# Side-chain swaps in a nanobody designed against a Rap1a immunity protein domain-containing protein

The target was a Rap1a immunity protein domain-containing protein.

Target sequence: MKKLIIIFLALIATPYGHAGTLNWYRVNCIEDSSKVGICNAVVSSTISGIISGYAVADKKPFFCENRYFASEYLHTANRFKPYAKSLTENTYTIKQQKSILLSDFIVEYLKSDLPLEECSDK

Starting nanobody, numbered sequentially along the chain: EVQLVESGGGLVQPGGSLRLSCAASGRTFRFNTMGWYRQAPGKGRELVAGITIAFNLPGYADSVKGRFTISRDNAKNTLYLQMNSLRPEDTAVYYCAFTRVTVSGGYVVPYSYWGQGTLVTVSS

Modelled complex:
Amino acid sequence: MKKLIIIFLALIATPYGHAGTLNWYRVNCIEDSSKVGICNAVVSSTISGIISGYAVADKKPFFCENRYFASEYLHTANRFKPYAKSLTENTYTIKQQKSILLSDFIVEYLKSDLPLEECSDK
Amino acid sequence: EVQLVESGGGLVQPGGSLRLSCAASGRTFRFNTMGWYRQAPGKGRELVAGITIAFNLPGYADSVKGRFTISRDNAKNTLYLQMNSLRPEDTAVYYCAFTRVTVSGGYVVPYSYWGQGTLVTVSS
Repeated sequence: MKKLIIIFLALIATPYGHAGTLNWYRVNCIEDSSKVGICNAVVSSTISGIISGYAVADKKPFFCENRYFASEYLHTANRFKPYAKSLTENTYTIKQQKSILLSDFIVEYLKSDLPLEECSDK
Repeated sequence: EVQLVESGGGLVQPGGSLRLSCAASGRTFRFNTMGWYRQAPGKGRELVAGITIAFNLPGYADSVKGRFTISRDNAKNTLYLQMNSLRPEDTAVYYCAFTRVTVSGGYVVPYSYWGQGTLVTVSS
């Protein structure tokens, strides 16, 4: 009972309460294909937390939240990974990747994936 | 479209200094990086220094650390490279490059914008 609670809290706290880096994502999610579930969950949980933060503040997010609503979290993670792969392999140095928080990098991805002016209903 | 124009190259003696500038004109975008690359005769193009725009993190090739400093003017989309303690092996054509990576329709779409280059010659 107590060991399960500690393990569960540690799993919840690590991806959400710990400042992971872009380097962590490269090593564990791009270069290692065995952790797809954890890697998708980290990205989708971060995006969900950002959306919830805007909702609590009674503000609209800077990105198209309807593309990232709960039913589309996995699609967002699948789009995020190729974006991160391009930047980590071709653009950012390893030292830069070690200094970039994964959450900040996800925010920049959200800015690049679909600008607000392209979110209008069609 | 963005157009990049390098300036500041020239002939300099070993130990000397040069300051390269890269002026961007045209429509501005949210770039991921701005950087300097160089290509010596008969060699491939290599990264010299780059800066992440969103994170303001400079990065340098080992061969230039401590001698070169990258900087930018956000308001003007202008990139600089201060080159100090120049050596003959720094002789190359220097290019600035701005990169932007987006996701469109499920595809990663990289955009790279390059200048025409400016020659730096380090010789006595």

All structures and binding effects described here came from computation rather than measurement.

## 1. Design A54N

Predicted affinity for the target was reduced after A54N. In the starting binder, A54 of CDR2 rested against target E108. The asparagine variant could not be placed confidently on the target, so contacts offered no explanation, although the site may favor a very small side chain. Alanine was retained.

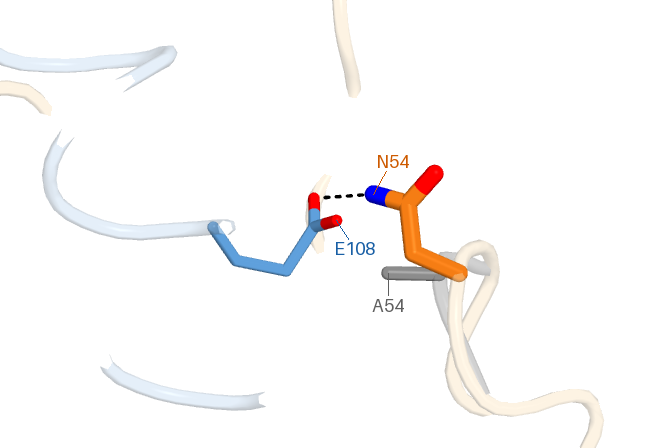
A54N beside target E108, with the old side chain in gray, the new one in orange and the target in blue. Here and below, any dashes link polar atoms that lie close in one sampled model; the description keeps to bonds found in a majority of the models.

## 2. Design P110K

P110K emerged as a predicted winner for binding. The CDR3 proline had made no stable contact, whereas lysine hydrogen-bonded to target T91 and the backbone of target S86. Binder V103 also gained a backbone-to-backbone hydrogen bond with target S112. A long, flexible donor probably reached acceptors that proline could not use. The swap was carried forward.

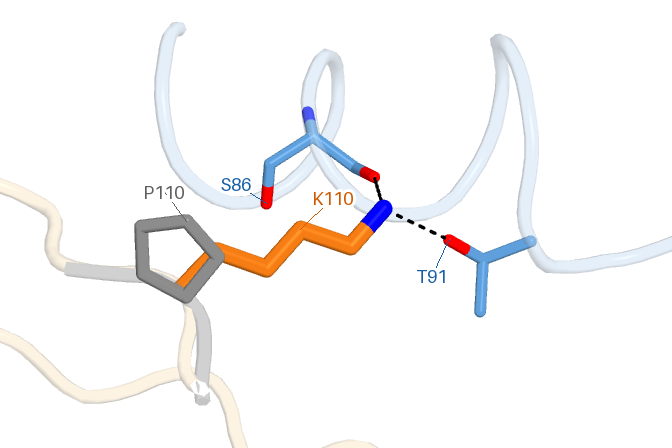
P110K with target S86 and T91.

## 3. Design L57W

When the binder took on L57W, the result was a large loss of predicted binding. L57 of CDR2 had made a backbone hydrogen bond to target Q96 and lain against target S99 and I100. Tryptophan yielded no reliable binding arrangement, perhaps because its broad, rigid ring fitted this surface poorly. Leucine stayed.

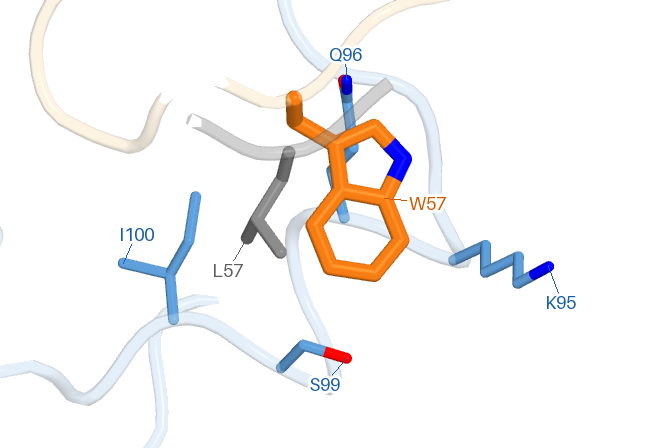
L57W with target K95, Q96, S99 and I100.

## 4. Design L57F

The prediction marked L57F as strongly affinity-reducing. Phenylalanine kept leucine's contacts with target Q96, S99 and I100, but those of CDR3 changed. Binder V103 lost its packing against target Y109 and its backbone bond with target S112, and binder V108 left target Y83, while binder T102 gained a hydrogen bond to the target S112 backbone. Accommodating the ring may have shifted the binder, and the swap was dropped.

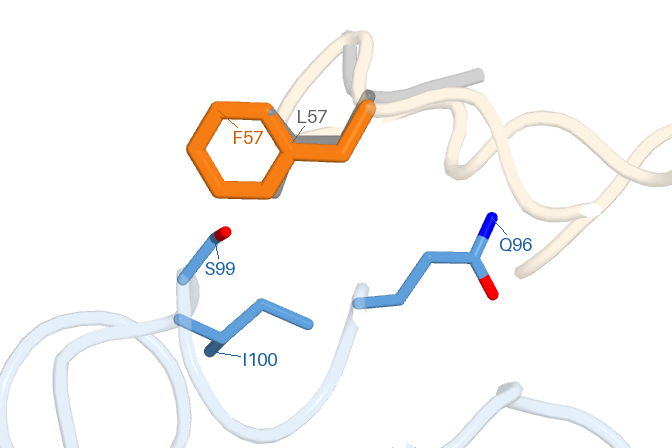
L57F with target Q96, S99 and I100.

## 5. Design V103R

Modelling placed V103R about level with the best design so far. Valine had packed against target R79, Y83 and Y109 and shared a backbone bond with target S112. Arginine gave up the R79 contact and that backbone pairing, but hydrogen-bonded to target Y68, Y109 and S112 and formed a salt bridge with target D113. These gains may only have offset the losses and the cost of stripping water from a charged group. Valine remained.

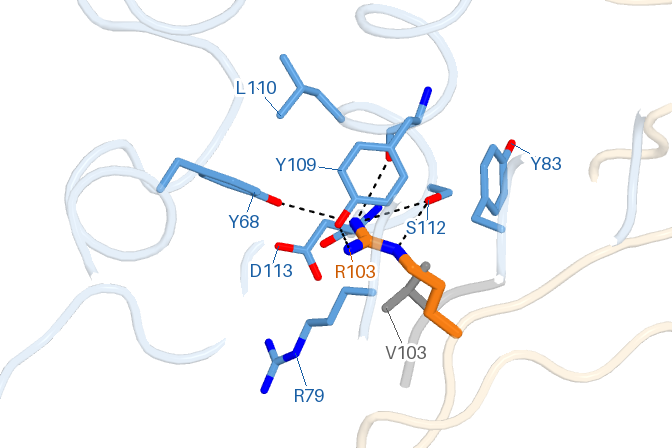
V103R among target Y68, R79, Y83, Y109, S112 and D113.

## 6. Design A54K/F55P

Compared with the best design so far, A54K/F55P was predicted to reduce affinity. Binder F55 had spanned target Y92, I100, D104, F105 and E108, of which proline reached only I100. Binder K54 still touched target E108 but brought a positive charge near target K111, and binder T33 lost contact with target Y92. Lost packing and charge repulsion were both plausible causes and could not be separated. Neither swap was kept.

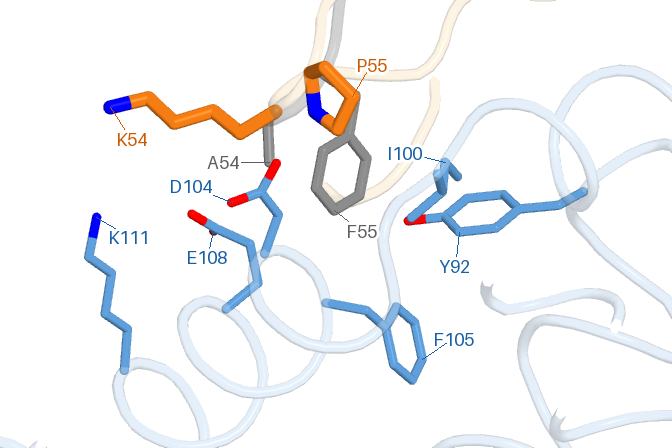
A54K/F55P with target Y92, I100, D104, F105, E108 and K111.

## 7. Design T99I/G105A

Computed affinity improved after T99I/G105A, both in CDR3. Binder T99 had only grazed target T91, whereas isoleucine packed against it. Binder G105 had lacked a steady partner, and alanine just brushed target R79. Elsewhere, framework Y37 gained a hydrogen bond to the target N90 backbone and binder L57 settled against target Q96, while binder T33 lost target T91. Added nonpolar surface or a stiffer loop may have helped, but neither swap was tested alone. Both were carried forward.

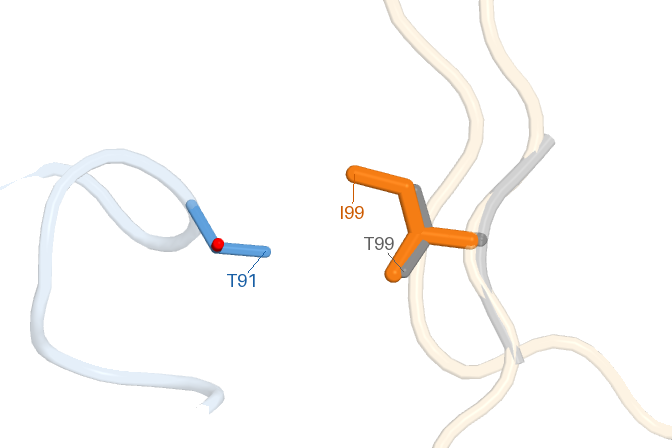
T99I beside target T91.

## 8. Design T52I

T52I could be called a winner for predicted binding. Both side chains at this CDR2 position lay against target Y92 and Q96, but isoleucine, with hydrocarbon in place of a hydroxyl, probably suited the tyrosine ring and the glutamine's aliphatic stem better. Binder T33 regained its packing against target T91 as binder I99 slipped to a marginal contact. The swap joined the best design so far.

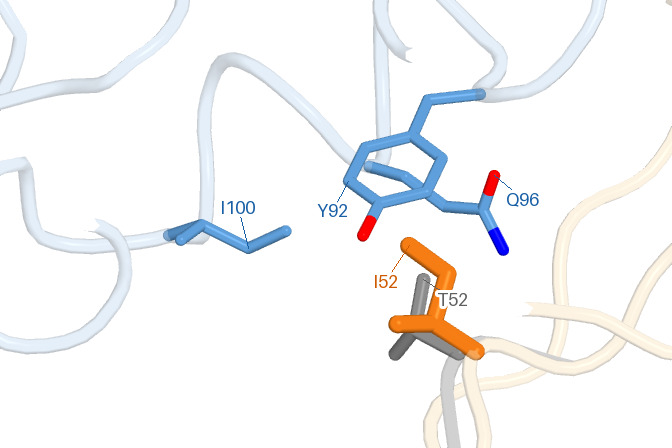
T52I with target Y92, Q96 and I100.

## 9. Design A54L

Giving the binder A54L resulted in a loss of modelled binding. Leucine touched target E108 as alanine had, but binder R30 lost its salt bridge to that glutamate, which instead accepted a hydrogen bond from binder N32. The extra bulk may have disturbed the charge pair, consistent with the earlier designs that enlarged this position. Alanine was again retained.

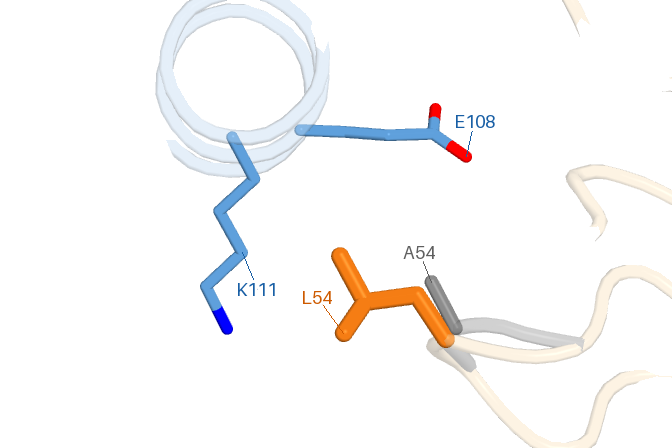
A54L with target E108 and K111.

## 10. Design V108R

V108R was classed as affinity-reducing in the prediction. The CDR3 valine had rested on target P82 and Y83. Arginine kept Y83, left P82, and hydrogen-bonded to target Y68, S112 and the Y109 backbone. Meanwhile, binder N32 switched its hydrogen bond from target Y83 to Y92, binder V101 lost target L87, and binder Y107 replaced V103 against target R79. The new bonds apparently did not repay this rearrangement, and the swap was discarded.

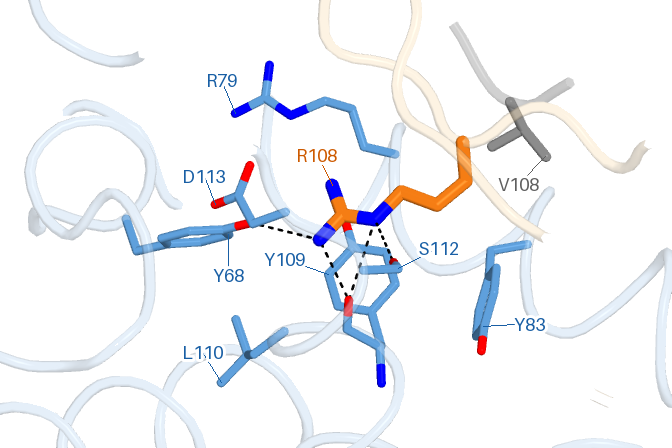
V108R among target Y68, R79, Y83, Y109 and S112.

## 11. Design I99T/V103P

Computed binding placed I99T/V103P below the best design so far. Binder position 99 only skimmed target T91 with either residue. At binder position 103, proline packed against target Y109, S112 and D113 but lost valine's contact with target R79 and its backbone bond with target S112. Binder R30 also lost its packing against target K111. Proline's lack of an amide hydrogen offered a likely explanation, though the return to threonine may have contributed. Neither swap was adopted.

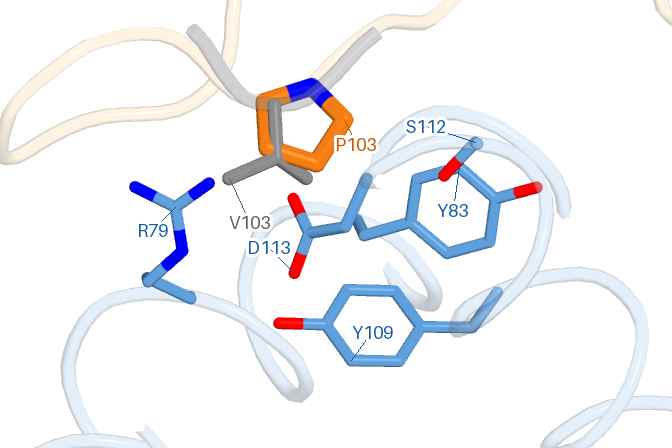
V103P with target R79, Y83, Y109, S112 and D113.

## 12. Design S104R/S112E

Relative to the best design so far, the binder swaps S104R/S112E were predicted to roughly preserve affinity. Binder position 104 made only glancing contact with target L114 before and after, and binder position 112 had no steady partner in either form. Although binder V103 lost contact with target R79, these two CDR3 positions seemed too peripheral to matter much. Both serines stayed.

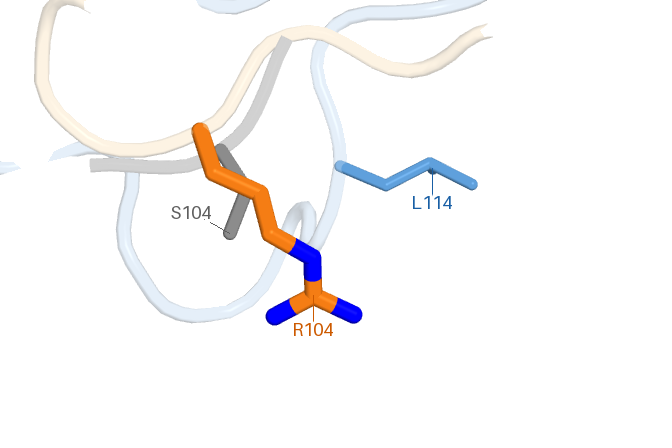
S104R beside target L114.

## 13. Design L57Q

Expected affinity fell after L57Q. Glutamine kept the backbone bond and packing with target Q96 and added a hydrogen bond to target S99, but lost leucine's contact with target I100. Binder V103 also parted from target R79. A polar bond was probably poor compensation for hydrophobic contact with isoleucine, and leucine was kept.

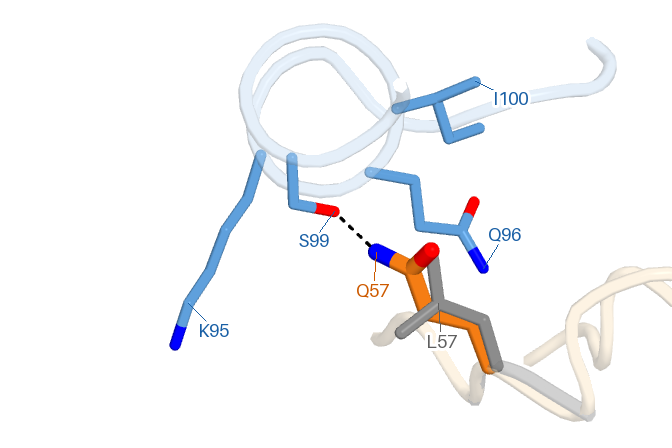
L57Q with target K95, Q96, S99 and I100.

## 14. Design N32M/I52Y

N32M/I52Y was a heavy loser for predicted binding. N32 of CDR1 had hydrogen-bonded to target Y83 and touched target L87, while binder I52 had lain against target Y92 and Q96. No trustworthy complex emerged, leaving the cause uncertain. Methionine could not be expected to replace the hydrogen bond, and tyrosine may have been too large for its site. Both swaps were rejected.

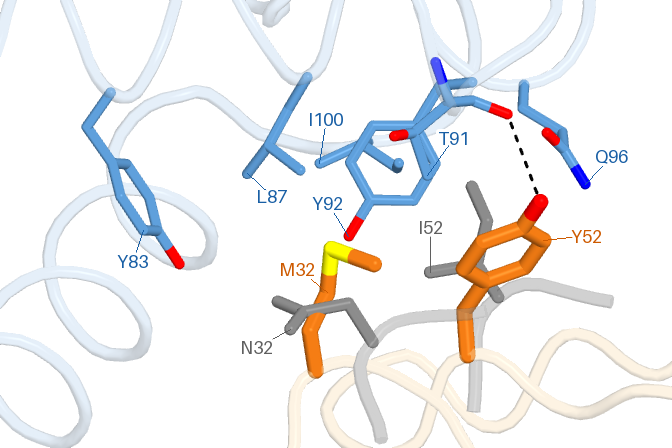
N32M/I52Y with target Y83, L87, T91, Y92, Q96 and I100.

## 15. Design I52D/P58L

When the binder took on I52D/P58L, modelled binding dropped sharply. Binder I52 had packed against target Y92 and Q96, and binder P58 had lightly touched Q96. The variant had no dependable placement from which to read new contacts. Aspartate may have put a charge where nonpolar packing was preferred, or removing proline may have loosened CDR2. Neither swap was carried forward.

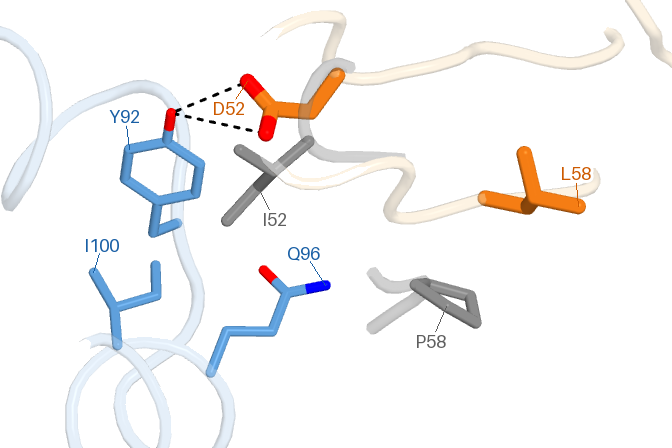
I52D/P58L with target Y92, Q96 and I100.

## The final design

The best design overall carried T52I/T99I/G105A/P110K. It was predicted to bind far better than the starting nanobody, and its interface was modelled with confidence.

Final sequence: EVQLVESGGGLVQPGGSLRLSCAASGRTFRFNTMGWYRQAPGKGRELVAGIIIAFNLPGYADSVKGRFTISRDNAKNTLYLQMNSLRPEDTAVYYCAFIRVTVSAGYVVKYSYWGQGTLVTVSS

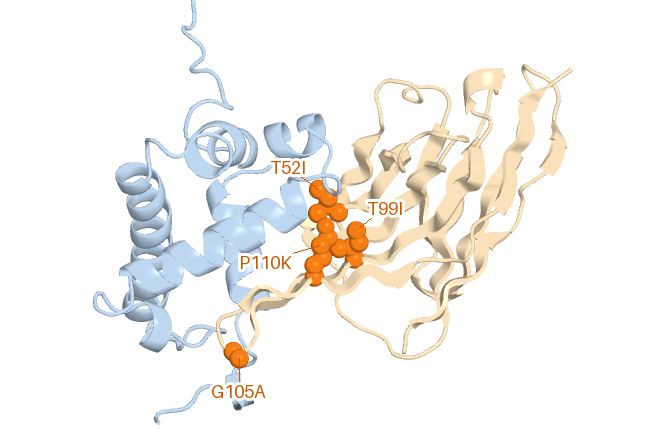
The whole final complex, with the target in pale blue, the binder in pale orange and the side chains that differ from the start as orange spheres.

## What the target wanted from a binder

In CDR2, the predictions favored closely fitted nonpolar side chains: isoleucine at 52 against target Y92 and Q96, a small alanine at 54 beside target E108, and leucine at 57 against target Q96 and I100. Aromatic F55 covered target I100, D104 and E108, although it was never varied alone. In CDR1, R30 paired with target E108 and N32 bonded to target Y83, and designs that lost either interaction fared worse, always alongside other changes.

In CDR3, the predictions favored a lysine donor at 110 for target S86 and T91, valine at 108 on target P82 and Y83, and I99 with A105 as a pair. Valine sufficed at 103, touching target R79 and Y109 while its backbone bonded to target S112, and arginine there did no better.

The predictions argued against larger residues at binder position 54, aromatic rings or glutamine at 57, and arginine at 108. On the weaker evidence of paired swaps, they also disfavored proline at 55 or 103 and tyrosine or aspartate at 52. New hydrogen bonds accompanied better predicted binding when they added to a largely intact interface, and brought no gain when they displaced its established interactions.